Target, an Lrp/AsnC ligand binding domain-containing protein from a Chloroflexota bacterium: MATKAYVLLTTEPAKTKAIIAKMTKVPGVREANEVLGPYDVVLELEIERLEEMTDILRKSIRPVDGVLSTLTCVTMKPV

Starting antibody Fv, numbered sequentially along each chain: VH: QVQLQQSGTELKKPGASVKISCKATGYTFTKYVMEWIKQRPGHGLEWIGEIRPINGKTNYNENFKGKATFTANTSSNTVYMQLSSLTSEDSAVYYCARLEGPFTLGYWGQGTLVTVSA VL: DIVMTQSQKFMSTSVGDRVSVTCKASQNIGNYLAWYQEKPGQSPKTLIYSAKDRASGVPDRFTGSASGTDFTLTITNVQSEDLAEYFCQQHYGDYSTFGGGTKLEIK

Predicted starting complex, target first:
Amino acid sequence: MATKAYVLLTTEPAKTKAIIAKMTKVPGVREANEVLGPYDVVLELEIERLEEMTDILRKSIRPVDGVLSTLTCVTMKPV
Amino acid sequence: QVQLQQSGTELKKPGASVKISCKATGYTFTKYVMEWIKQRPGHGLEWIGEIRPINGKTNYNENFKGKATFTANTSSNTVYMQLSSLTSEDSAVYYCARLEGPFTLGYWGQGTLVTVSA
Amino acid sequence: DIVMTQSQKFMSTSVGDRVSVTCKASQNIGNYLAWYQEKPGQSPKTLIYSAKDRASGVPDRFTGSASGTDFTLTITNVQSEDLAEYFCQQHYGDYSTFGGGTKLEIK
Repeated sequence: MATKAYVLLTTEPAKTKAIIAKMTKVPGVREANEVLGPYDVVLELEIERLEEMTDILRKSIRPVDGVLSTLTCVTMKPV
Repeated sequence: QVQLQQSGTELKKPGASVKISCKATGYTFTKYVMEWIKQRPGHGLEWIGEIRPINGKTNYNENFKGKATFTANTSSNTVYMQLSSLTSEDSAVYYCARLEGPFTLGYWGQGTLVTVSA
Repeated sequence: DIVMTQSQKFMSTSVGDRVSVTCKASQNIGNYLAWYQEKPGQSPKTLIYSAKDRASGVPDRFTGSASGTDFTLTITNVQSEDLAEYFCQQHYGDYSTFGGGTKLEIK
């Protein structure tokens, strides 16, 4: 059962492009887009189980150099 | 349970092309980047590049641009690598391997031997 | 280009010994370093990811360490099944590179 999630990142300004390049390689990330607004990058993910979000965030997203904060939004309705 | 099954041994003449397949089972195919690696005796392992199956986007080692072309078929859960204009330097074992979240190759295919000889 | 150098191509050791395989990066790569074991007739398998973290099922006698651009895979209490070639790989940059490999022979 697949669920869509969004992860909003704030990033160091000089590193946003490199962060996007890394994020496109993270398992489950469908898109990584630079955006205007209070956040710098929006990730669109497809996850199969909610517990994998913790693992993805800890091992694959937050450790990337220049990622300052994350906010995770899990959709109420799968695709 | 994750398995990457590659196509069999290829014997080719210089100037020909070859297309190697890597069929993925046991996971959601479009979730992971797939990388291709070349192994020649005396040259170690060389990263050829990678493909994102979800959208077909590729990234190639500069040394393999024009030599290697990756495609993915999401209906059959298979990635392909085509090697063009074969020379003896293309004789190698080629691996597909799945890129994991912490940026390591966690699952490898069994390898495909390509031999190029006159 | 990020060059990964494994200066020793061959190492010989005995069961029960301690051996260290080294890998040097040509620039800072953070912790984006993995170690692989390739046994004769088998595909490579991950031993260490993120420079220091053991992959699932890997015995604790395999440890990874890092100091600046110098990376080390240490095998303690070497076993006969550790006969293999060991490779490092970086995933820091836009494209990846491998070290040249180190063949470990066991007497």

All structures here are computed, and every outcome is a model's score for the interface, untested by experiment.

## Candidate 1

What happens with heavy-chain Ile54Glu + Phe103Asp + light-chain Tyr92Gln?

Prediction: The candidate is far inferior by the score to the starting design, which remains the baseline. In CDR-H2, Glu54 adds a salt bridge to target Arg30, and light-chain Gln92 makes a backbone hydrogen bond to target Lys22. In CDR-H3, however, Asp103 loses the ring's packing against that lysine, which may outweigh both gains.

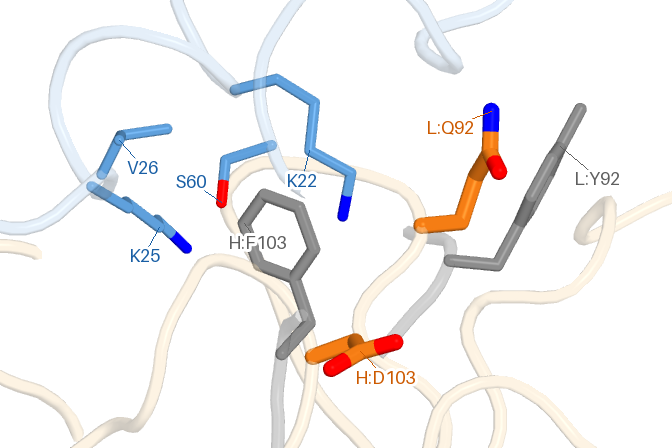
Heavy-chain Phe103Asp + light-chain Tyr92Gln, old side chains gray and new orange, with target Lys22, Lys25 and Ser60 in blue. These views use one predicted model apiece and draw its polar contacts as dashes; the text goes by what most predictions agree on, which may be fewer bonds.

## Candidate 2

How does heavy-chain Arg52Trp + Leu99Lys + Gly101Tyr fare?

Prediction: By the score, it is far inferior. In the baseline, Arg52 hydrogen-bonds to the backbone of target Thr24 and Val29, Leu99 rests against target Lys25, and the Gly101 backbone bonds to target Ser60. The candidate cannot be placed reliably, so crowding and charge repulsion are only possible explanations.

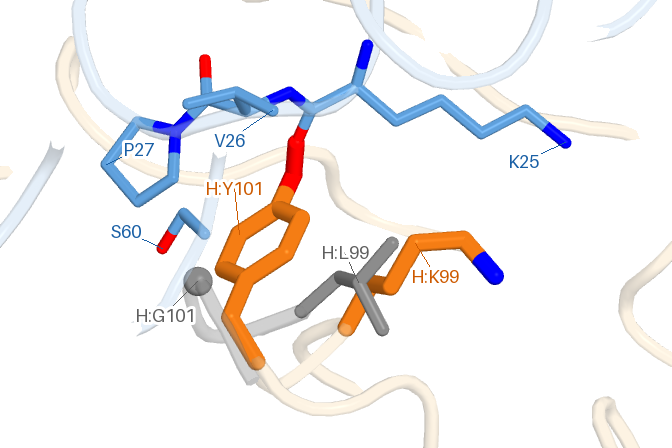
Heavy-chain Gly101Tyr + Leu99Lys with target Lys25, Pro27 and Ser60.

## Candidate 3

What follows from heavy-chain Asn59Val + Glu100Arg + Phe103Ile?

Prediction: This candidate is also far inferior by the score. Asn59 and Glu100 only graze the target, whereas Phe103 lies against target Lys22, making the lost ring a suspect. The modelled arrangement is too uncertain to reveal new contacts.

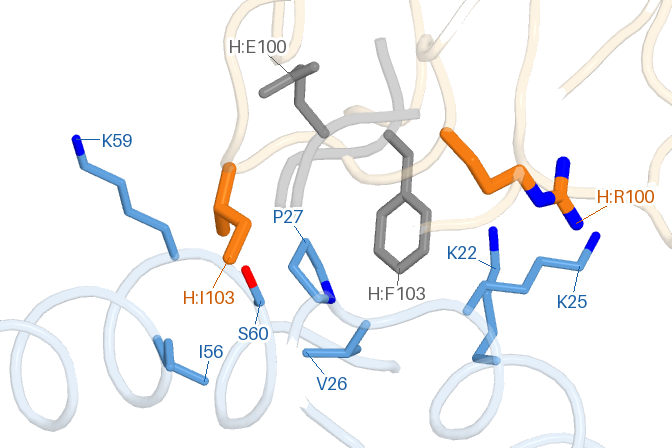
Heavy-chain Phe103Ile + Glu100Arg, overlaid on the baseline's pose, with target Lys22, Pro27 and Ser60.

## Candidate 4

How does heavy-chain Lys31Ser + Ile54Tyr compare?

Prediction: It is superior by the score and becomes the baseline. In CDR-H1, Ser31 gives up lysine's packing and its salt bridge to target Glu52 but keeps the backbone bond to target Gly28. Tyr54, like isoleucine, lies against target Arg30, which gains a backbone hydrogen bond from heavy-chain Thr30. The loops may fit this patch better, though neither swap is tested alone.

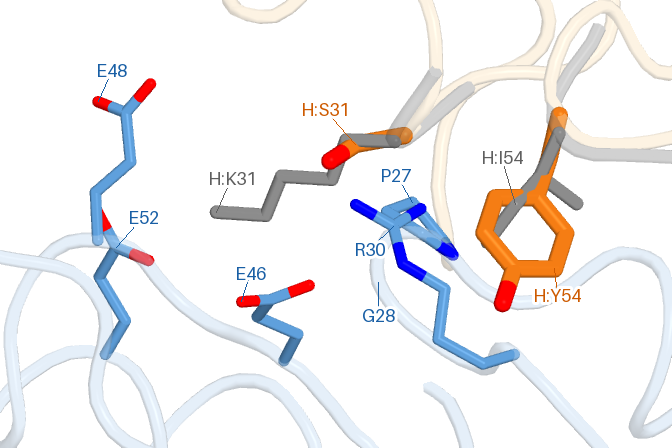
Heavy-chain Lys31Ser + Ile54Tyr with target Gly28, Arg30 and Glu52.

## Candidate 5

What does heavy-chain Phe103Tyr + light-chain Tyr32Phe do?

Prediction: The pair is superior by the score and joins the baseline. Tyr103 still meets target Lys22, adds packing with target Ser60 and Val64, and hydrogen-bonds to that serine's backbone, as its new hydroxyl allows. In CDR-L1, Phe32 keeps its contact with target Lys22 and also reaches the nonpolar Val64. Broader aromatic packing plausibly helps.

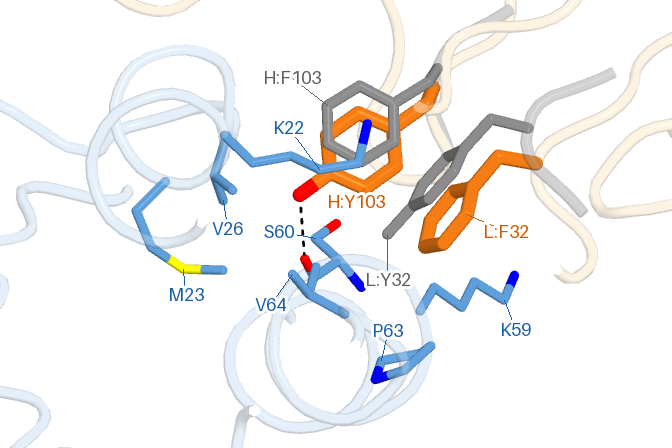
Heavy-chain Phe103Tyr + light-chain Tyr32Phe with target Lys22, Ser60 and Val64.

## Candidate 6

Where does heavy-chain Tyr54Thr + Gly101Gln land?

Prediction: The score rates it far inferior. Gln101 reaches target Pro27 and Ile56 and still bonds to target Ser60, but the short Thr54 nearly loses target Arg30. That lost packing, or the cost of fitting a long side chain where glycine sat, may outweigh the additions.

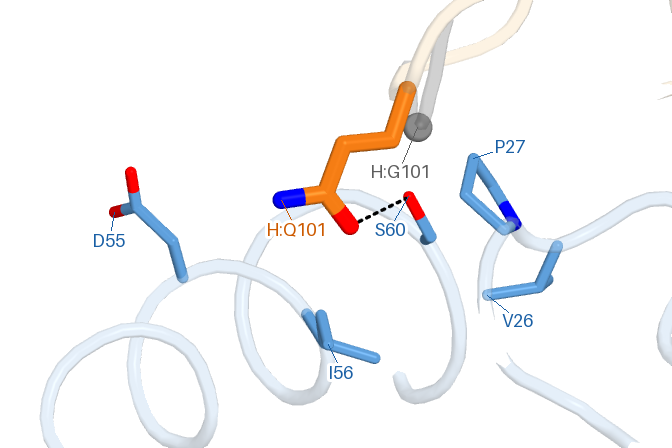
Heavy-chain Gly101Gln with target Pro27, Ile56 and Ser60.

## Candidate 7

What about heavy-chain Tyr54Trp + light-chain Tyr49Asp?

Prediction: It is far inferior by the score. Trp54 still meets target Arg30, while Asp49, in the framework, loses a faint contact with target Lys59. The antibody shifts and, despite some new contacts, loses the bonds from heavy-chain Arg52 to target Val29 and Arg30 and from heavy-chain Gly101 to target Ser60. The larger ring may force this movement.

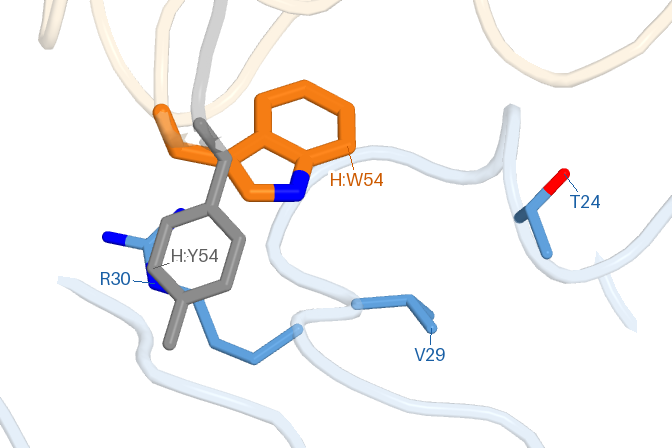
Heavy-chain Tyr54Trp with target Thr24, Val29 and Arg30.

## Candidate 8

How does heavy-chain Val33Ile + Pro102Leu perform?

Prediction: By the score, this pair is inferior. Ile33 retains valine's contact with target Lys25, and Leu102 presses against target Lys59, which proline only brushes. Heavy-chain Arg52, however, trades its contacts with target Thr24 for packing against target Arg30, suggesting that the extra bulk disturbs the fit.

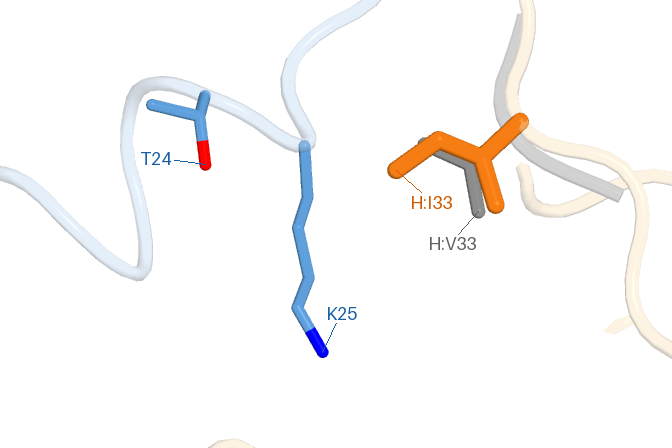
Heavy-chain Val33Ile with target Thr24 and Lys25.

## Candidate 9

What results from heavy-chain Tyr32Asn + Arg52Ser + light-chain Gly93Asp?

Prediction: The candidate is inferior by the score. Asn32 stays against target Pro27, and Asp93 gains a backbone bond to target Lys25. Ser52 loses all of arginine's contacts, and heavy-chain Val33 and Gly101 lose their respective links to target Lys25 and Ser60. Together, these losses probably dominate.

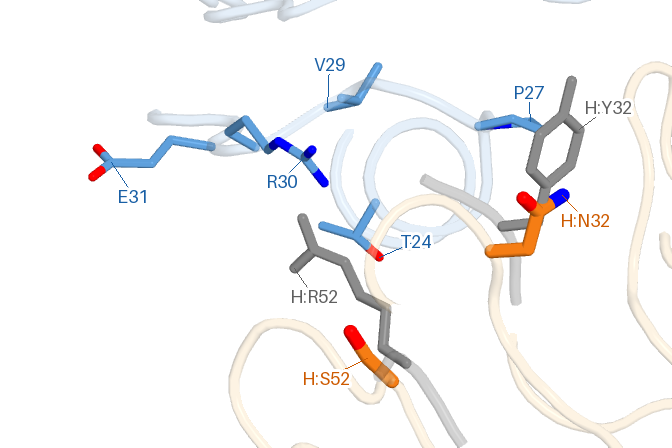
Heavy-chain Arg52Ser + Tyr32Asn with target Thr24, Pro27, Val29 and Arg30.

## Candidate 10

What is the effect of heavy-chain Tyr54Asp + Tyr103Asn?

Prediction: The result is far inferior by the score. Asp54 adds a salt bridge to target Arg30, but Asn103 loses target Lys22, Ser60 and Val64, and the antibody shifts. As in candidate 1, a new charge pair seems unable to make up for the missing CDR-H3 ring.

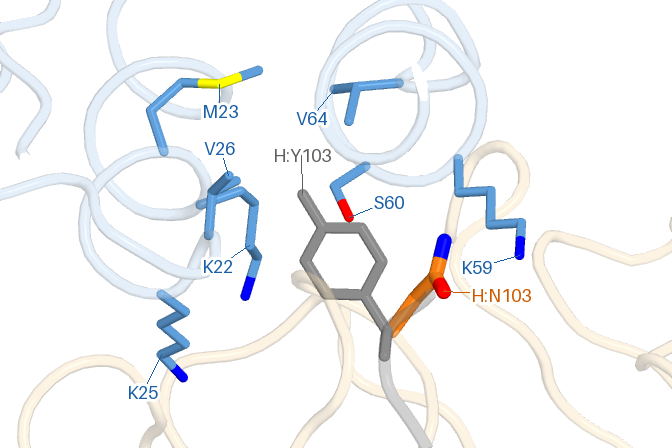
Heavy-chain Tyr103Asn with target Lys22, Ser60 and Val64.

## Candidate 11

How does heavy-chain Pro102Ala + Tyr103Trp + light-chain Gly30Arg fare?

Prediction: Superior by the score, it becomes the baseline. Trp103 gives up target Val64 but spreads its larger ring across target Lys22, Lys25, Val26 and Ser60, and bonds to the backbone of target Lys59 and Ser60. Ala102 settles against target Lys59. Light-chain Arg30 forms a salt bridge with target Asp65 where glycine had no lasting contact. Any of these gains may contribute.

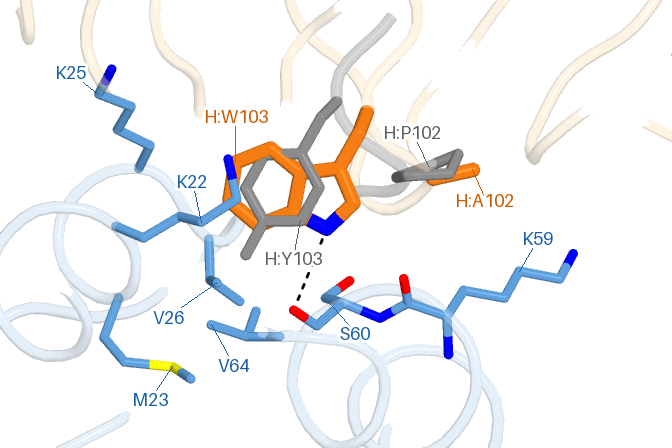
Heavy-chain Tyr103Trp + Pro102Ala with target Lys22, Lys25, Val26, Lys59 and Ser60.

## Candidate 12

What comes of heavy-chain Gly101Thr + light-chain Tyr49Glu?

Prediction: The two designs are comparable by the score, so the baseline stays. Thr101 keeps the backbone bonding to target Ser60 and reaches target Pro27, while Glu49 forms a salt bridge with target Lys59. Heavy-chain Leu99 loses its packing against target Lys25, perhaps cancelling these gains.

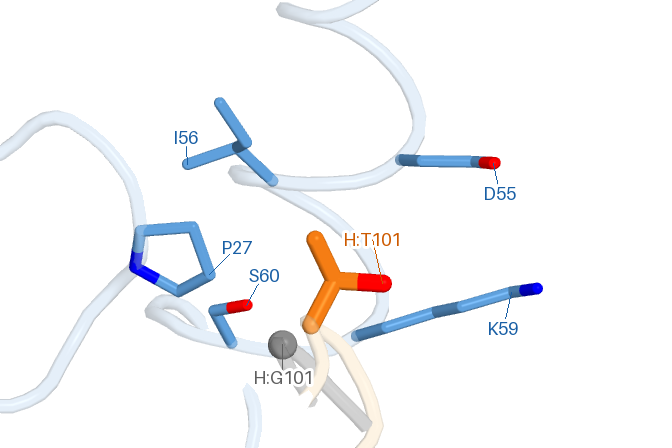
Heavy-chain Gly101Thr with target Pro27, Lys59 and Ser60.

## Candidate 13

Does light-chain Tyr92His + Asp94Tyr, in CDR-L3, change the ranking?

Prediction: It is about level by the score and is not adopted. His92 loses target Asp65, and Tyr94 exchanges a salt bridge to target Lys25 for packing against target Ala21. Their backbone bonds to target Lys22 and Lys25 persist, which may explain the tolerance.

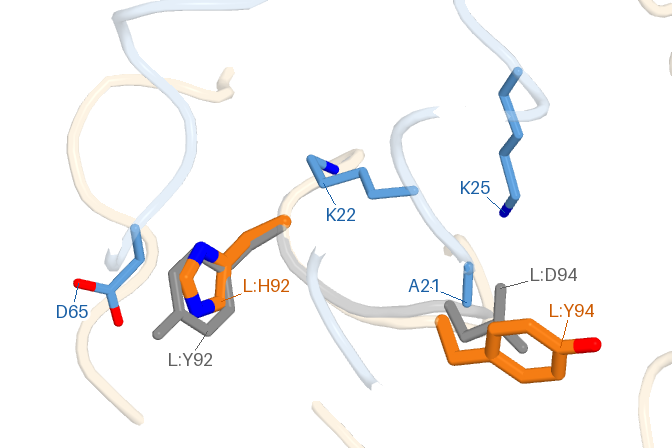
Light-chain Asp94Tyr + Tyr92His with target Ala21, Lys22, Lys25 and Asp65.

## Candidate 14

Where does heavy-chain Arg52His + light-chain Arg30Gln stand?

Prediction: The score is essentially unchanged, and the baseline holds. Light-chain Gln30 replaces the salt bridge to target Asp65 with a hydrogen bond. His52 loses arginine's bonds to the target backbone and only skims target Thr24 and Val29. The contacts do not explain why this costs so little.

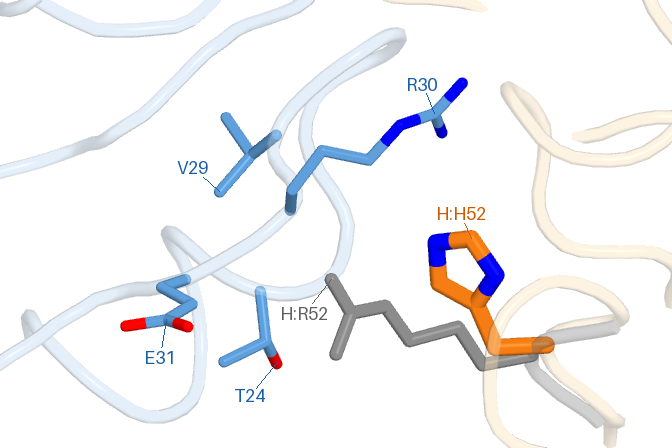
Heavy-chain Arg52His with target Thr24, Val29 and Arg30.

## Candidate 15

What happens with heavy-chain Ser31Leu + Leu99Lys?

Prediction: By the score, it is far inferior. Leu31 lacks the hydroxyl that lets serine bond to target Arg30, and Lys99 puts a positive charge where leucine meets target Lys25. Repulsion would also fit candidate 2, but neither candidate yields a dependable structure to support it.

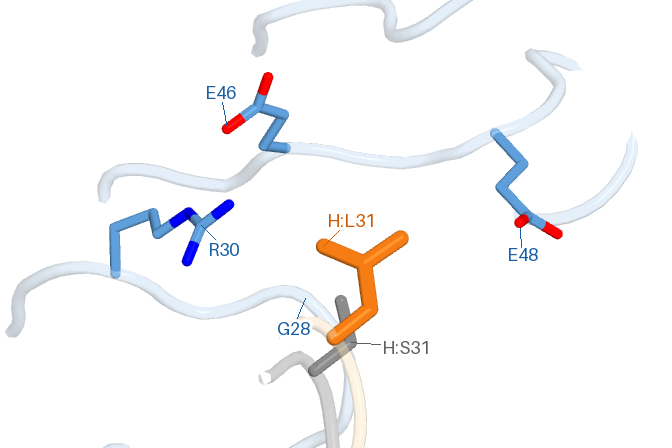
Heavy-chain Ser31Leu with target Gly28, Arg30 and Glu48.

## What the predictions favor

Candidate 11 is the best design, far superior by the score to the start. It carries heavy-chain Lys31Ser + Ile54Tyr + Pro102Ala + Phe103Trp and light-chain Gly30Arg + Tyr32Phe.

Its sequence: VH: QVQLQQSGTELKKPGASVKISCKATGYTFTSYVMEWIKQRPGHGLEWIGEIRPYNGKTNYNENFKGKATFTANTSSNTVYMQLSSLTSEDSAVYYCARLEGAWTLGYWGQGTLVTVSA VL: DIVMTQSQKFMSTSVGDRVSVTCKASQNIRNFLAWYQEKPGQSPKTLIYSAKDRASGVPDRFTGSASGTDFTLTITNVQSEDLAEYFCQQHYGDYSTFGGGTKLEIK

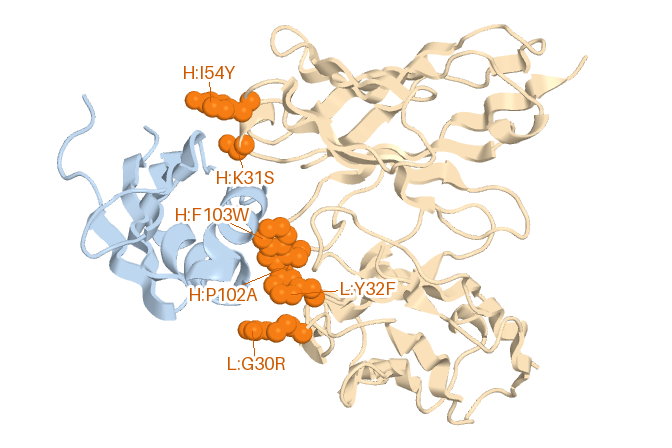
The final complex, target pale blue and antibody pale orange, with side chains changed from the start as orange spheres.

Because swaps always come in groups, preferences at single positions are inferences. The predictions favor a large aromatic that can donate a hydrogen bond at heavy-chain 103, between the target helices bearing Lys22 and Ser60, supported by light-chain Phe32. Around target Arg30 they favor the small, polar heavy-chain Ser31 and the ring of heavy-chain Tyr54. Target Lys25 suits nonpolar packing from heavy-chain Val33 and Leu99 and an opposite charge from heavy-chain Glu50. Target Asp65 accepts arginine or glutamine at light-chain 30.

On the heavy chain, the predictions also favor compact residues at 101 and 102 and arginine or histidine at 52. They disfavor removing the ring at 103, placing lysine at 99, or exchanging Tyr54 for a small, acidic or bulkier residue, even when a salt bridge comes in return.